Notebook: a two-helix minibinder against a cyanobacterial aldolase

The target is 2-dehydro-3-deoxyphosphogluconate aldolase from Cyanophyceae, an enzyme that splits a sugar-acid phosphate into pyruvate and glyceraldehyde 3-phosphate. The sequence used may be one domain of the full protein.

Target sequence: MIGSLHQQPLLLVLRPRAPIDAAPMLERLHALGLQHVEIAWRSSSGWSGQCRELIASFPALWFGAASIGSSEAVLAAKEAGFRYALAPILEPALLRQANALGITLVPGVMTPTEIHQAKALGCRLVKLFPAAALGASYWAGLREPLGGTLPFCIAAGGLLAADVRPWLDAGVDAIALGAGRQGWSEEFCGGLAQVLEDLPRPR

The site considered here is formed mainly by two target helices and the loops beside them. One helix contributes Ile20, Asp21, Ala23, Pro24, Glu27, Arg28 and Ala31; the other contributes Ser48, Gly49, Gln50, Arg52, Glu53, Leu54 and Ser57. Ser45, Gly46 and Phe58 lie in loops, and the helical residues Glu79 and Glu186 complete the surface. It is a mixed surface, with small greasy patches set among several acids and a few bases.

The binder is an 83-residue minibinder with a short leading loop and two helices, called helix 1 and helix 2 below. The starting design had no reliably predicted placement on the target.

Starting binder sequence: SMYEEFAALPTDELEAAIEELKAKIKKVKKALKKLRKKMREAGPDSENAAEDAIDESGLALKLRYHKKRLKEARKVLEERRRQ

A model of the two together, with the target as the first chain:
């Protein structure tokens, strides 16, 4: 996962009512050359099976389970076949549960204390959330106070396609984007295509 | 498996799931029919041909998934009604 994010430091968060409803958008994203997608957790009986179907249908995509903030959600992500998941919170018990199931759980963090705790728990990746409220310079500014090293940072929350290059230049390692209130418009897809052209090519 | 998921349901819930799947299939079929008509009328060289083909592929995936689930749900119901 970190290796693929070094090549394309971009993830798209999909929040469908049911995962199978994301299939048309996944075809569009795959055709654009996007490599990393997240499917948001929802407590519904069909979520795991539908995610499993999508993962099987798009073997070239890296799938993550988003909004994994409970024991139930971790189990559902395992049942669906996700190899990595993203939590909105830092919860040591969830990290231990995910590790025992062979899932890499990326904790959500905001403060120096939470980042320090994530490092102490052995997390190599964190999700900085909500990134837009913190500003592009926030992450890099934590390096010296926290001892000179930071985890791999996925910046998420309130970011737009235009933020990708400036935020990467400011020192975050990857960007997670969502469609926002308007959903997946042709304008959004056009902006995403431009971002993908401006990023380094995969090796 | 899909079969095992449906086999775990009470018969009244299984029947409700079948009706829900039928409704979902009808909705996706309607959307596909509309898109395919648009594609035929525009022709293969239209400005939107590639985008429409991608959208068709995504709707086809949804349709195959719902049909697969309906088939399995009906198998479970049929098995329950045999002696």
């Amino acid at each position: 996962m970190i290796g693929s994010l070094h090549q394309q430091p971009l993830l798209l968060v999909l929040r469908p009512r049911a995962p199978i409803d994301a299939a048309p958008m996944l075809e569009r994203l795959h055709a654009l050359g996007l490599q990393h997608v997240e499917i948001a957790w929802r407590s519904s009986s069909g979520w795991s099976g539908q995610c499993r179907e999508l993962i099987a249908s798009f073997p070239a995509l890296w799938f993550g389970a988003a909004s994994i903030g409970s024991s139930e959600a971790v189990l559902a992500a395992k049942e669906a076949g996700f190899r990595y998941a993203l939590a909105p919170i830092l919860e040591p018990a969830l990290l231990r549960q995910a590790n025992a199931l062979g899932i890499t759980l990326v904790p959500g963090v905001m403060t120096p204390t939470e980042i320090h705790q994530a490092k102490a728990l052995g997390c190599r990746l964190v999700k900085l959330f909500p990134a837009a409220a913190l500003g592009a310079s926030y992450w890099a500014g934590l390096r010296e106070p926290l001892g000179g090293t930071l985890p791999f940072c996925i910046a998420a929350g309130g970011l737009l396609a235009a933020d990708v290059r400036p935020w990467l230049d400011a020192g975050v390692d990857a960007i997670a984007l969502g469609a926002g209130r308007q959903g997946w418009s042709e304008e959004f897809c056009g902006g995403l295509a431009q971002v993908l052209e401006d990023l380094p090519r995969p090796r | 498996s899909m079969y095992e998921e449906f086999a775990a349901l009470p018969t009244d819930e299984l029947e409700a799931a079948i009706e829900e799947l039928k409704a979902k299939i009808k909705k996706v079929k309607k959307a596909l029919k509309k898109l395919r008509k648009k594609m035929r009328e525009a022709g293969p060289d239209s400005e939107n041909a590639a985008e429409d083909a991608i959208d068709e592929s995504g709707l086809a995936l949804k349709l195959r998934y719902h049909k697969k689930r309906l088939k399995e749900a009906r198998k479970v119901l049929e098995e329950r009604r045999r002696q």

Every structure and every verdict on binding below was computed; none was measured in an experiment. Each variant was compared with the parent sequence, meaning the best design up to that point.

1. The mutation was Lys62Leu, in helix 2 of the binder, and it was predicted to be harmful. It exchanged a long, positively charged side chain for a greasy one. Neither the parent sequence nor the variant had a dependable placement on the target, so no contact at position 62 could be compared and the contacts left the result unexplained. The parent sequence was kept.

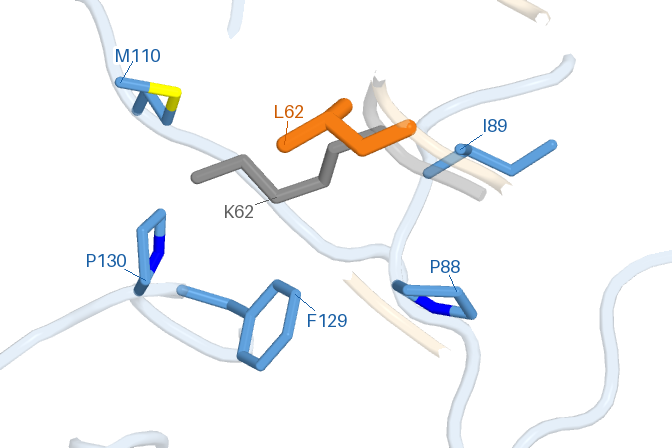
Close-up of Lys62Leu, with the old binder laid onto the new pose: old side chain gray, new one orange, and the target's Pro88, Ile89, Met110, Phe129 and Pro130 blue. Only one of the repeated predictions is pictured each time, with dashes for its possible hydrogen bonds; only those that persist from model to model count as bonds in the text.

2. Two helix 2 mutations were made together, Ser57Lys and Lys68Arg, and the pair was predicted to be helpful. Before the change, neither position had a trustworthy contact. Afterwards, the binder's Lys57 lay against the target's Glu27 and formed a salt bridge with it, while the binder's Arg68 formed another with the target's Glu53. Positive side chains facing acids probably suited this part of the target, although the pair was not separated, and position 68 had already been positive. The double variant became the parent sequence.

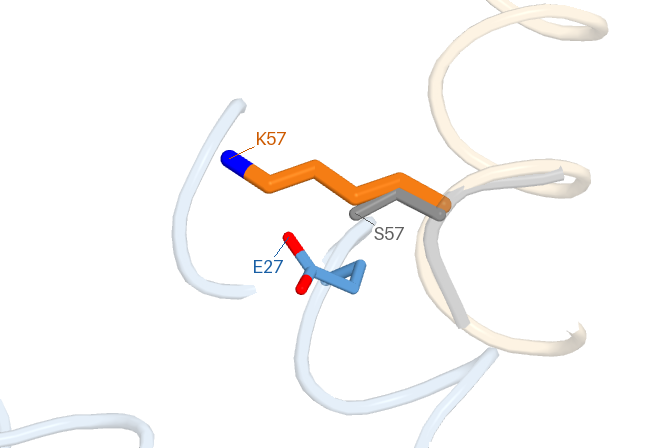
Close-up of Ser57Lys, with the target's Glu27.

3. This variant carried Leu61Pro and Tyr65Arg, both in helix 2, and was expected to reduce affinity strongly. In the parent sequence, Leu61 rested against the target's Ala23 and Phe58, and Tyr65 touched the target's Ile20, Gln50 and Glu53. The variant had no reliable placement, so neither new side chain could be assigned a contact. Proline tends to break helices, and arginine lacks tyrosine's aromatic ring, so either change could have contributed; the trial did not tell them apart. The parent sequence stayed in place.

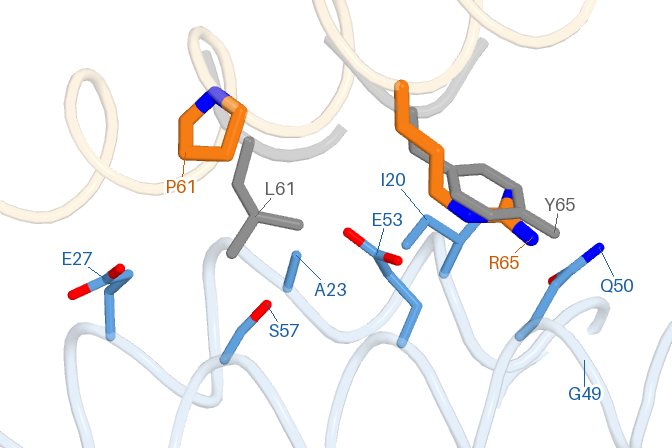
Close-up of Tyr65Arg and Leu61Pro, with the variant laid onto the earlier design's pose and the target's Ile20, Ala23, Glu27, Gly49, Gln50, Glu53 and Ser57 drawn.

4. Ile54Arg and Lys57Tyr, again in helix 2, were tried together and predicted to be very harmful. The parent's Ile54 nestled against the target's Glu27, Arg28 and Ala31, and its Lys57 held the salt bridge with Glu27. Neither set of contacts could be recovered with confidence in the variant. A likely reason is that the pair put a positive charge near the target's Arg28 while removing the one that had matched Glu27. The two effects remained entangled, and the variant was set aside.

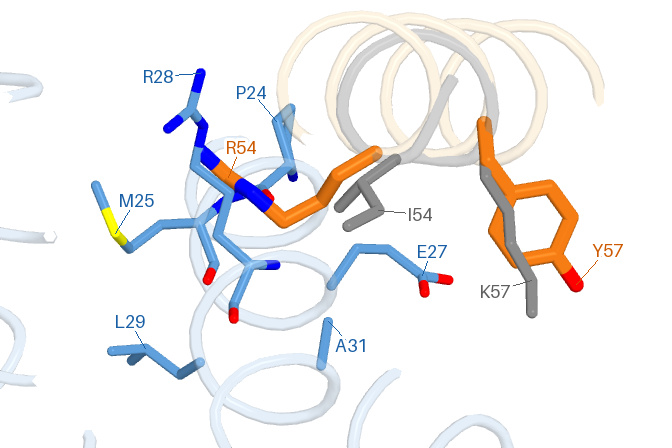
Close-up of Lys57Tyr and Ile54Arg, with the variant laid onto the earlier design's pose and the target's Pro24, Met25, Glu27, Arg28, Leu29 and Ala31 drawn.

5. A single mutation in the leading loop, Glu5Asp, was predicted to be helpful. It kept the negative charge and shortened the side chain. Position 5 had no steady contact with the target before or after. The one recorded gain was nearby, where the backbone of the binder's Ser1 formed a hydrogen bond to the target's Glu79. The shorter acid may have let the loop settle differently, but the contacts gave only thin support for that. Glu5Asp was carried forward into the parent sequence.

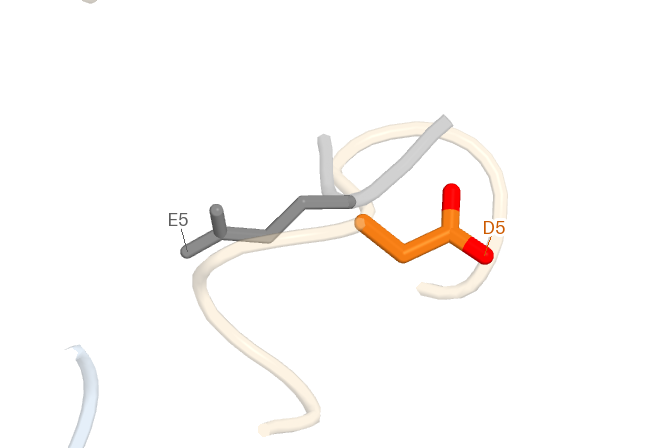
Close-up of Glu5Asp, where no target residue is close enough to be drawn.

6. With Tyr65Trp and Arg68Trp, two tryptophans entered helix 2, and the variant was expected to reduce affinity by a large margin. Tyr65 had been touching the target's Ile20, Gln50 and Glu53, and Arg68 had been paired with the target's Glu53. No dependable contact replaced them. Tryptophan is bulky and uncharged, so at position 68 it could not restore the lost charge pairing. Whether the larger ring at position 65 was also a problem could not be judged from the pair. The parent sequence was unchanged.

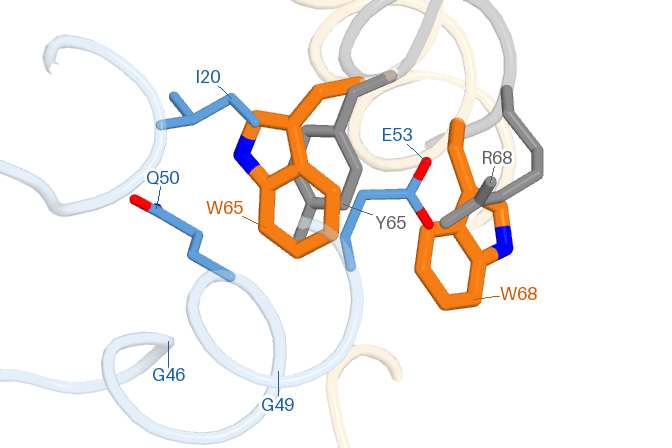
Close-up of Tyr65Trp and Arg68Trp, with the target's Ile20, Gly46, Gly49, Gln50 and Glu53.

7. Arg69Ala, in helix 2, was predicted to be harmful. The arginine had no steady contact with the target, and neither did the alanine that replaced it. The recorded difference lay elsewhere: the hydrogen bond from the Ser1 backbone to the target's Glu79 disappeared. Losing a positive charge might have weakened the general attraction to an acid-rich surface, but no direct contact showed this. The parent sequence kept its arginine.

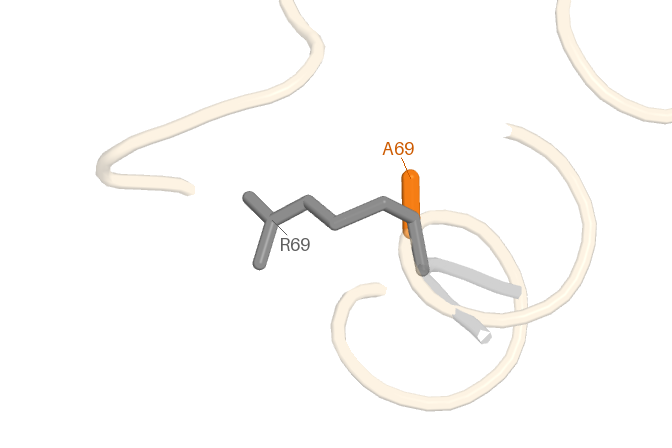
Close-up of Arg69Ala, where no target residue is close enough to be drawn.

8. Ala17Glu placed a negative charge on helix 1, and the prediction was strongly harmful. Position 17 had no steady contact with the target in either version. Leu61 gained a contact with the target's Ser57, while the Ser1 backbone lost its hydrogen bond to Glu79. These small changes did not account for so large a drop. The parent sequence retained Ala17.

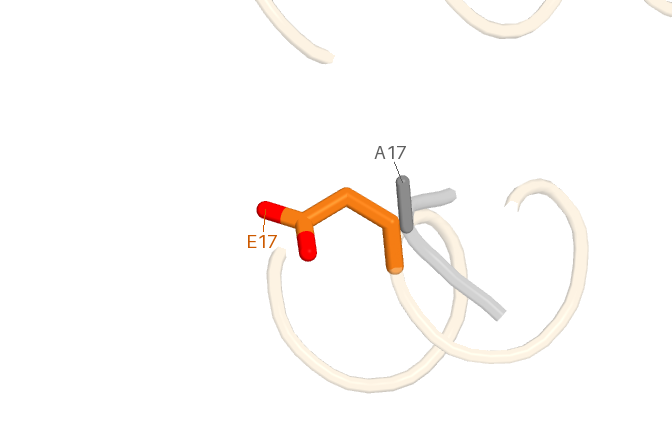
Close-up of Ala17Glu, where no target residue is close enough to be drawn.

9. The mutations Leu59Met and Leu61Val exchanged greasy side chains for other greasy side chains in helix 2, yet together they were predicted to be very harmful. In the parent sequence, Leu59 lay against the target's Pro24, and Leu61 against the target's Ala23 and Phe58. The variant lost a reliable placement. Since greasy character was kept at both positions, the size and shape of the side chains may have mattered, though the trial did not show at which position. Neither mutation was kept.

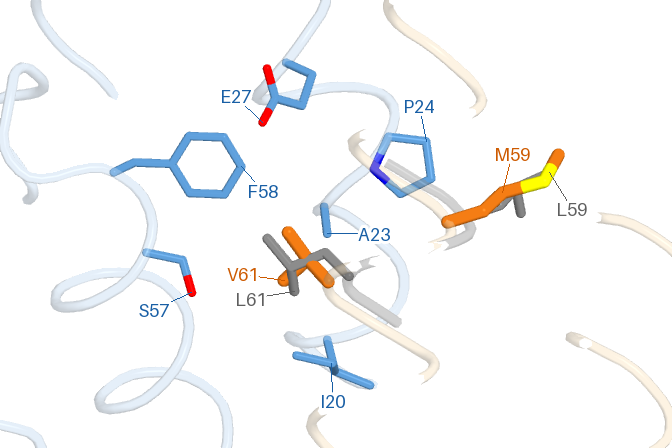
Close-up of Leu61Val and Leu59Met, with the target's Ile20, Ala23, Pro24, Glu27, Ser57 and Phe58.

10. Four helix 2 mutations arrived at once: Glu51Asn, Asp55Trp, Lys57Ser and His66Asn. The set was expected to reduce affinity greatly. The parent's Glu51 sat near the target's Glu186, an unfavorable pairing of like charges. Its Asp55 formed a salt bridge with the target's Arg28, Lys57 formed one with Glu27, and His66 made only marginal contact with Ile20. No contact in the variant could be trusted. Removing two opposite-charge pairings at once offered a plausible reason for the loss, but four simultaneous changes left no way to assign it. The parent sequence stood.

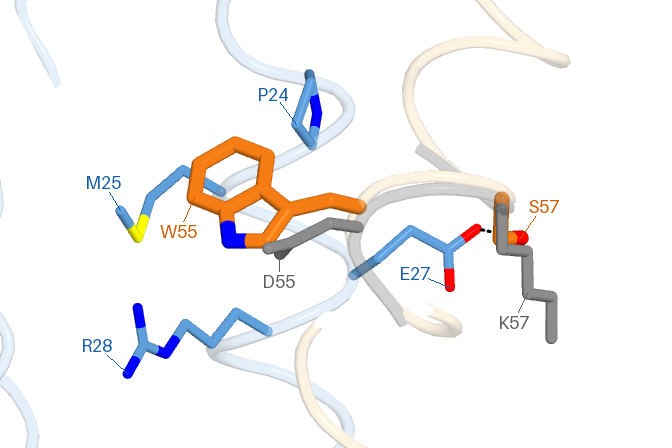
Close-up of Asp55Trp and Lys57Ser, with the target's Pro24, Met25, Glu27 and Arg28.

11. Glu4Gln, in the leading loop, was paired with Lys62Val, in helix 2, and the variant was predicted to be harmful. The parent's Glu4 touched the target's Gly46 and its side chain made a hydrogen bond to the backbone of Gly49, despite lying near the like-charged Glu79. Lys62 lay along the target's Ile20 and Asp21 and formed a salt bridge with Asp21. In the variant the binder took up a different pose: Gln4 had no steady contact, and Val62 sat instead against the target's Ala100 and Leu101. Valine cannot pair with an acid, which may have helped loosen the original placement, but the share owed to Glu4Gln was unknown. The parent sequence remained.

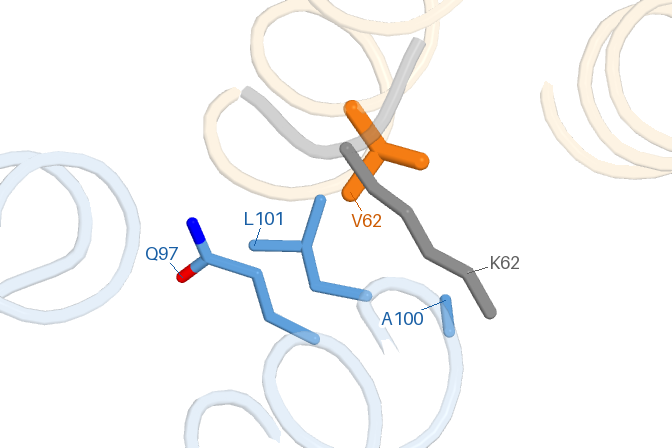
Close-up of Lys62Val, with the old binder laid onto the new pose and the target's Gln97, Ala100 and Leu101 drawn.

12. Glu4Met and Leu61Ala were combined, and the prediction was again harmful, this time by a wide margin. Glu4 had the same contacts with Gly46 and Gly49 described above, and Leu61 still filled the space by the target's Ala23 and Phe58. Neither replacement had a dependable contact. Methionine gave up the charge at position 4, and alanine gave up most of the greasy bulk at position 61; either loss might have mattered. The variant was not adopted.

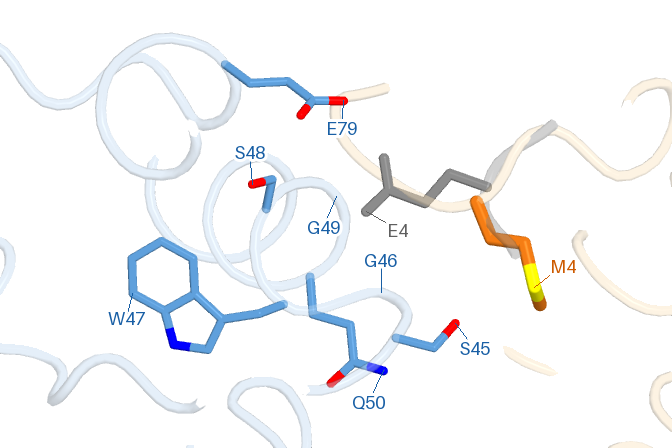
Close-up of Glu4Met, with the variant laid onto the earlier design's pose and the target's Ser45, Gly46, Trp47, Ser48, Gly49, Gln50 and Glu79 drawn.

13. Glu51Asn was now tested alone, and it was predicted to be helpful. The helix 2 glutamate had lain near the target's Glu186, where two negative charges would repel. The neutral asparagine rested against the target's Arg28 instead. Relief of that repulsion was the likeliest reason, and the prediction improved even though the Ser1 backbone lost its hydrogen bond to Glu79. Asn51 passed into the parent sequence.

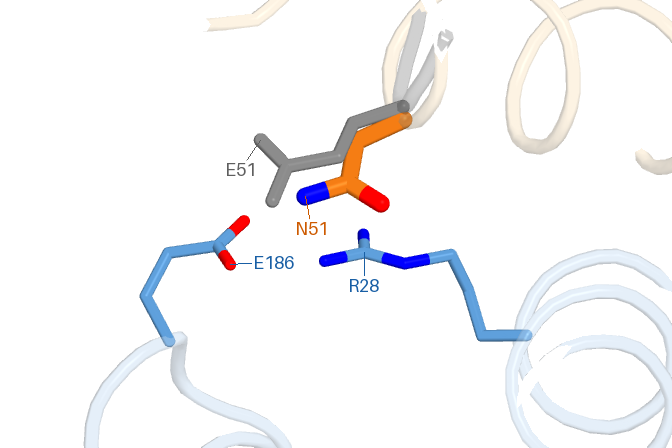
Close-up of Glu51Asn, with the target's Arg28 and Glu186.

14. Ala17Glu was repeated on the new parent sequence, and once more it was expected to reduce affinity by a large amount. Neither alanine nor glutamate at this helix 1 position had a steady contact with the target, and no other contact change was recorded. The contacts therefore offered no explanation. Alanine was retained.

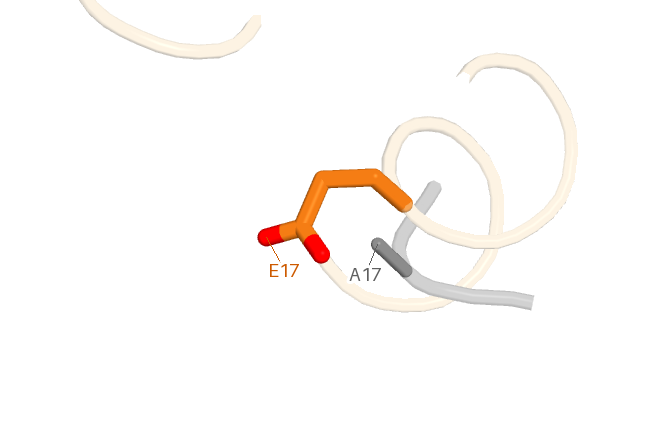
Close-up of Ala17Glu on the newer parent sequence, where no target residue is close enough to be drawn.

15. Asp55His and Lys62Phe, both in helix 2, were predicted to be very harmful together. The parent's Asp55 paired with the target's Arg28, and its Lys62 with the target's Asp21. The variant had no reliable placement in which to find substitutes. Histidine does not carry aspartate's negative charge, and phenylalanine carries no charge at all, so the loss of both pairings was a reasonable inference. The trial could not rank the two. Both original residues stayed.

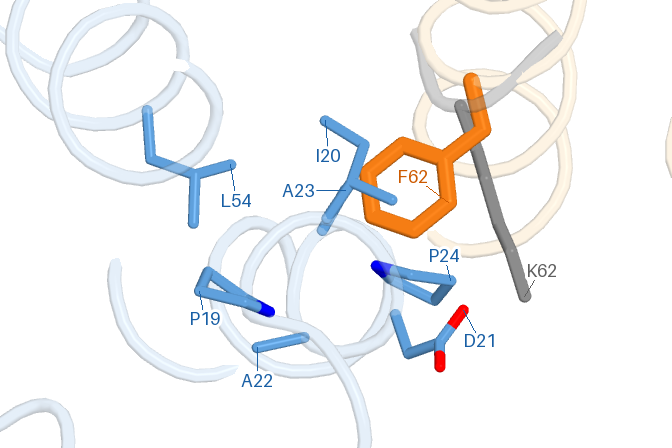
Close-up of Lys62Phe, with the variant laid onto the earlier design's pose and the target's Pro19, Ile20, Asp21, Ala22, Ala23, Pro24 and Leu54 drawn.

16. Leu61Trp, a single helix 2 mutation, was predicted to be strongly harmful. The leucine had sat against the target's Ala23 and Phe58. The tryptophan touched more of the target, reaching Ile20, Ala23, Glu53, Leu54 and Ser57, and it formed a hydrogen bond to Ser57. Yet the binder shifted, and Lys57 lost its salt bridge with Glu27. The larger side chain probably could not be accommodated without disturbing its neighbors, so extra local contact did not amount to a better predicted interface. The parent sequence kept Leu61.

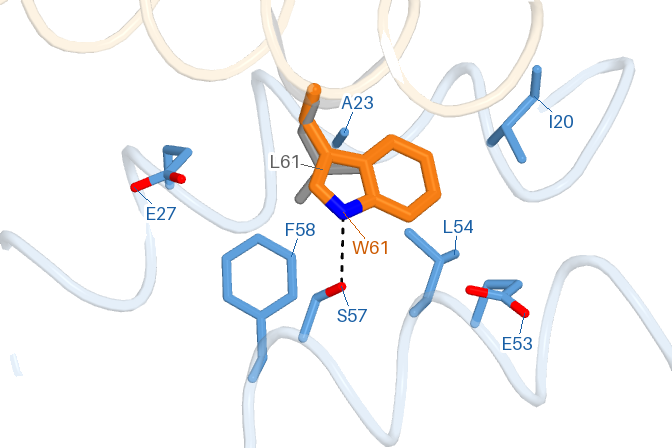
Close-up of Leu61Trp, with the target's Ile20, Ala23, Glu27, Glu53, Leu54, Ser57 and Phe58.

17. This variant joined Asp12Ala in helix 1 with Ala50Lys, Ile54Leu and Ala60Glu in helix 2, and the set was expected to enhance affinity. Leu54 kept the contacts that Ile54 had made with the target's Glu27, Arg28 and Ala31, as might be expected from two greasy side chains of equal size. Positions 12, 50 and 60 had no steady contact before or after. Elsewhere, Glu4 gained a hydrogen bond to the target's Ser45. The gain belonged to the set, and none of the four could be credited alone. All four were taken into the parent sequence.

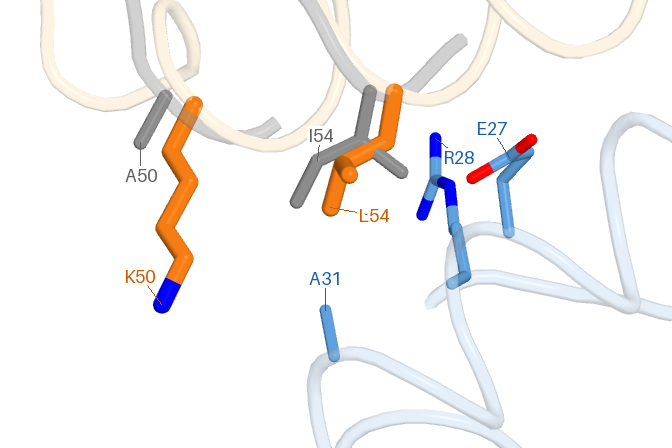
Close-up of Ile54Leu and Ala50Lys, with the target's Glu27, Arg28 and Ala31.

18. Ala17Glu returned, now accompanied by Ala23Lys, also in helix 1, and the pair was predicted to be harmless, with almost no change overall. Neither position had a steady contact with the target in either version, although the hydrogen bond between Glu4 and the target's Ser45 was lost. The added lysine might have balanced the charge of the glutamate, or the newer parent sequence might have tolerated it better; the trial did not distinguish these. With no predicted gain, the parent sequence was left as it was.

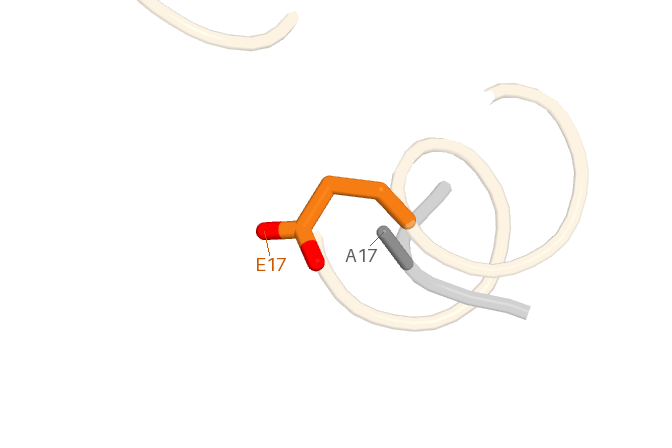
Close-up of Ala17Glu, where no target residue is close enough to be drawn.

The best design overall was therefore the variant from paragraph 17, which also carried the earlier gains: Ser57Lys, Lys68Arg, Glu5Asp and Glu51Asn. It was predicted to be far better than the starting design, and its modelled placement was confident.

Final binder sequence: SMYEDFAALPTAELEAAIEELKAKIKKVKKALKKLRKKMREAGPDSENAKNDALDEKGLELKLRYHKRRLKEARKVLEERRRQ

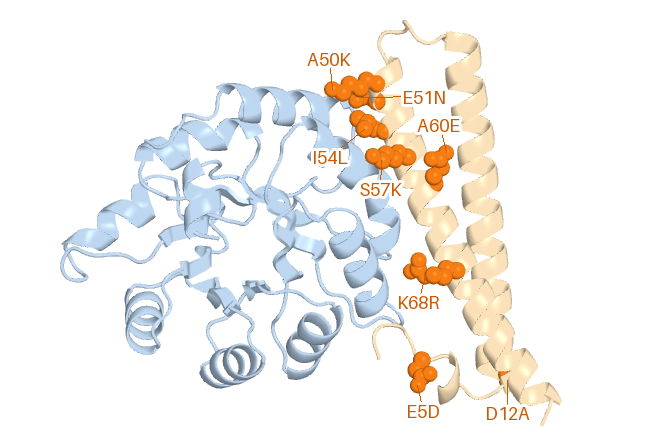
The whole final complex, with the target in pale blue, the binder in pale orange, and the side chains that differ from the start shown as orange spheres.

What this target wants from a binder, as far as the predictions go, is a helix that combines greasy contacts with well-placed charges. Helix 2 carried most of the interface. Its greasy positions were Leu54, beside the target's Glu27, Arg28 and Ala31; Leu59, beside Pro24; and Leu61, among Ile20, Ala23 and Phe58. Position 61 was the most consistent: proline, valine, alanine and tryptophan all accompanied large predicted losses, though only tryptophan was tested alone. The predictions favored a medium-sized leucine there. Tyr65 added an aromatic contact with Ile20, Gln50 and Glu53, and both replacements tried there failed in company with other mutations.

Charge mattered around that greasy core. The predictions favored positive side chains at positions 57, 62 and 68, facing the target's Glu27, Asp21 and Glu53, and a negative one at position 55, facing Arg28. The support is suggestive rather than clean, because most of these positions were changed in pairs or sets, and Lys62Leu was tested alone only before a reliable placement existed. At position 51, neutral asparagine was favored over glutamate, which sat too near Glu186.

The leading loop made a smaller contribution, with Met2 against Arg52, Tyr3 against Gly49, and Glu4 against Ser45, including a hydrogen bond. Keeping Glu4 looked prudent, although both of its replacements were tested alongside another mutation.

The predictions advised against putting like charges together, removing the charged partners of the target's acids and Arg28, or forcing a bulky ring into position 61. They also urged care away from the interface: Ala17Glu alone was strongly unfavorable twice, and Arg69Ala was unfavorable too, though neither position touched the target steadily.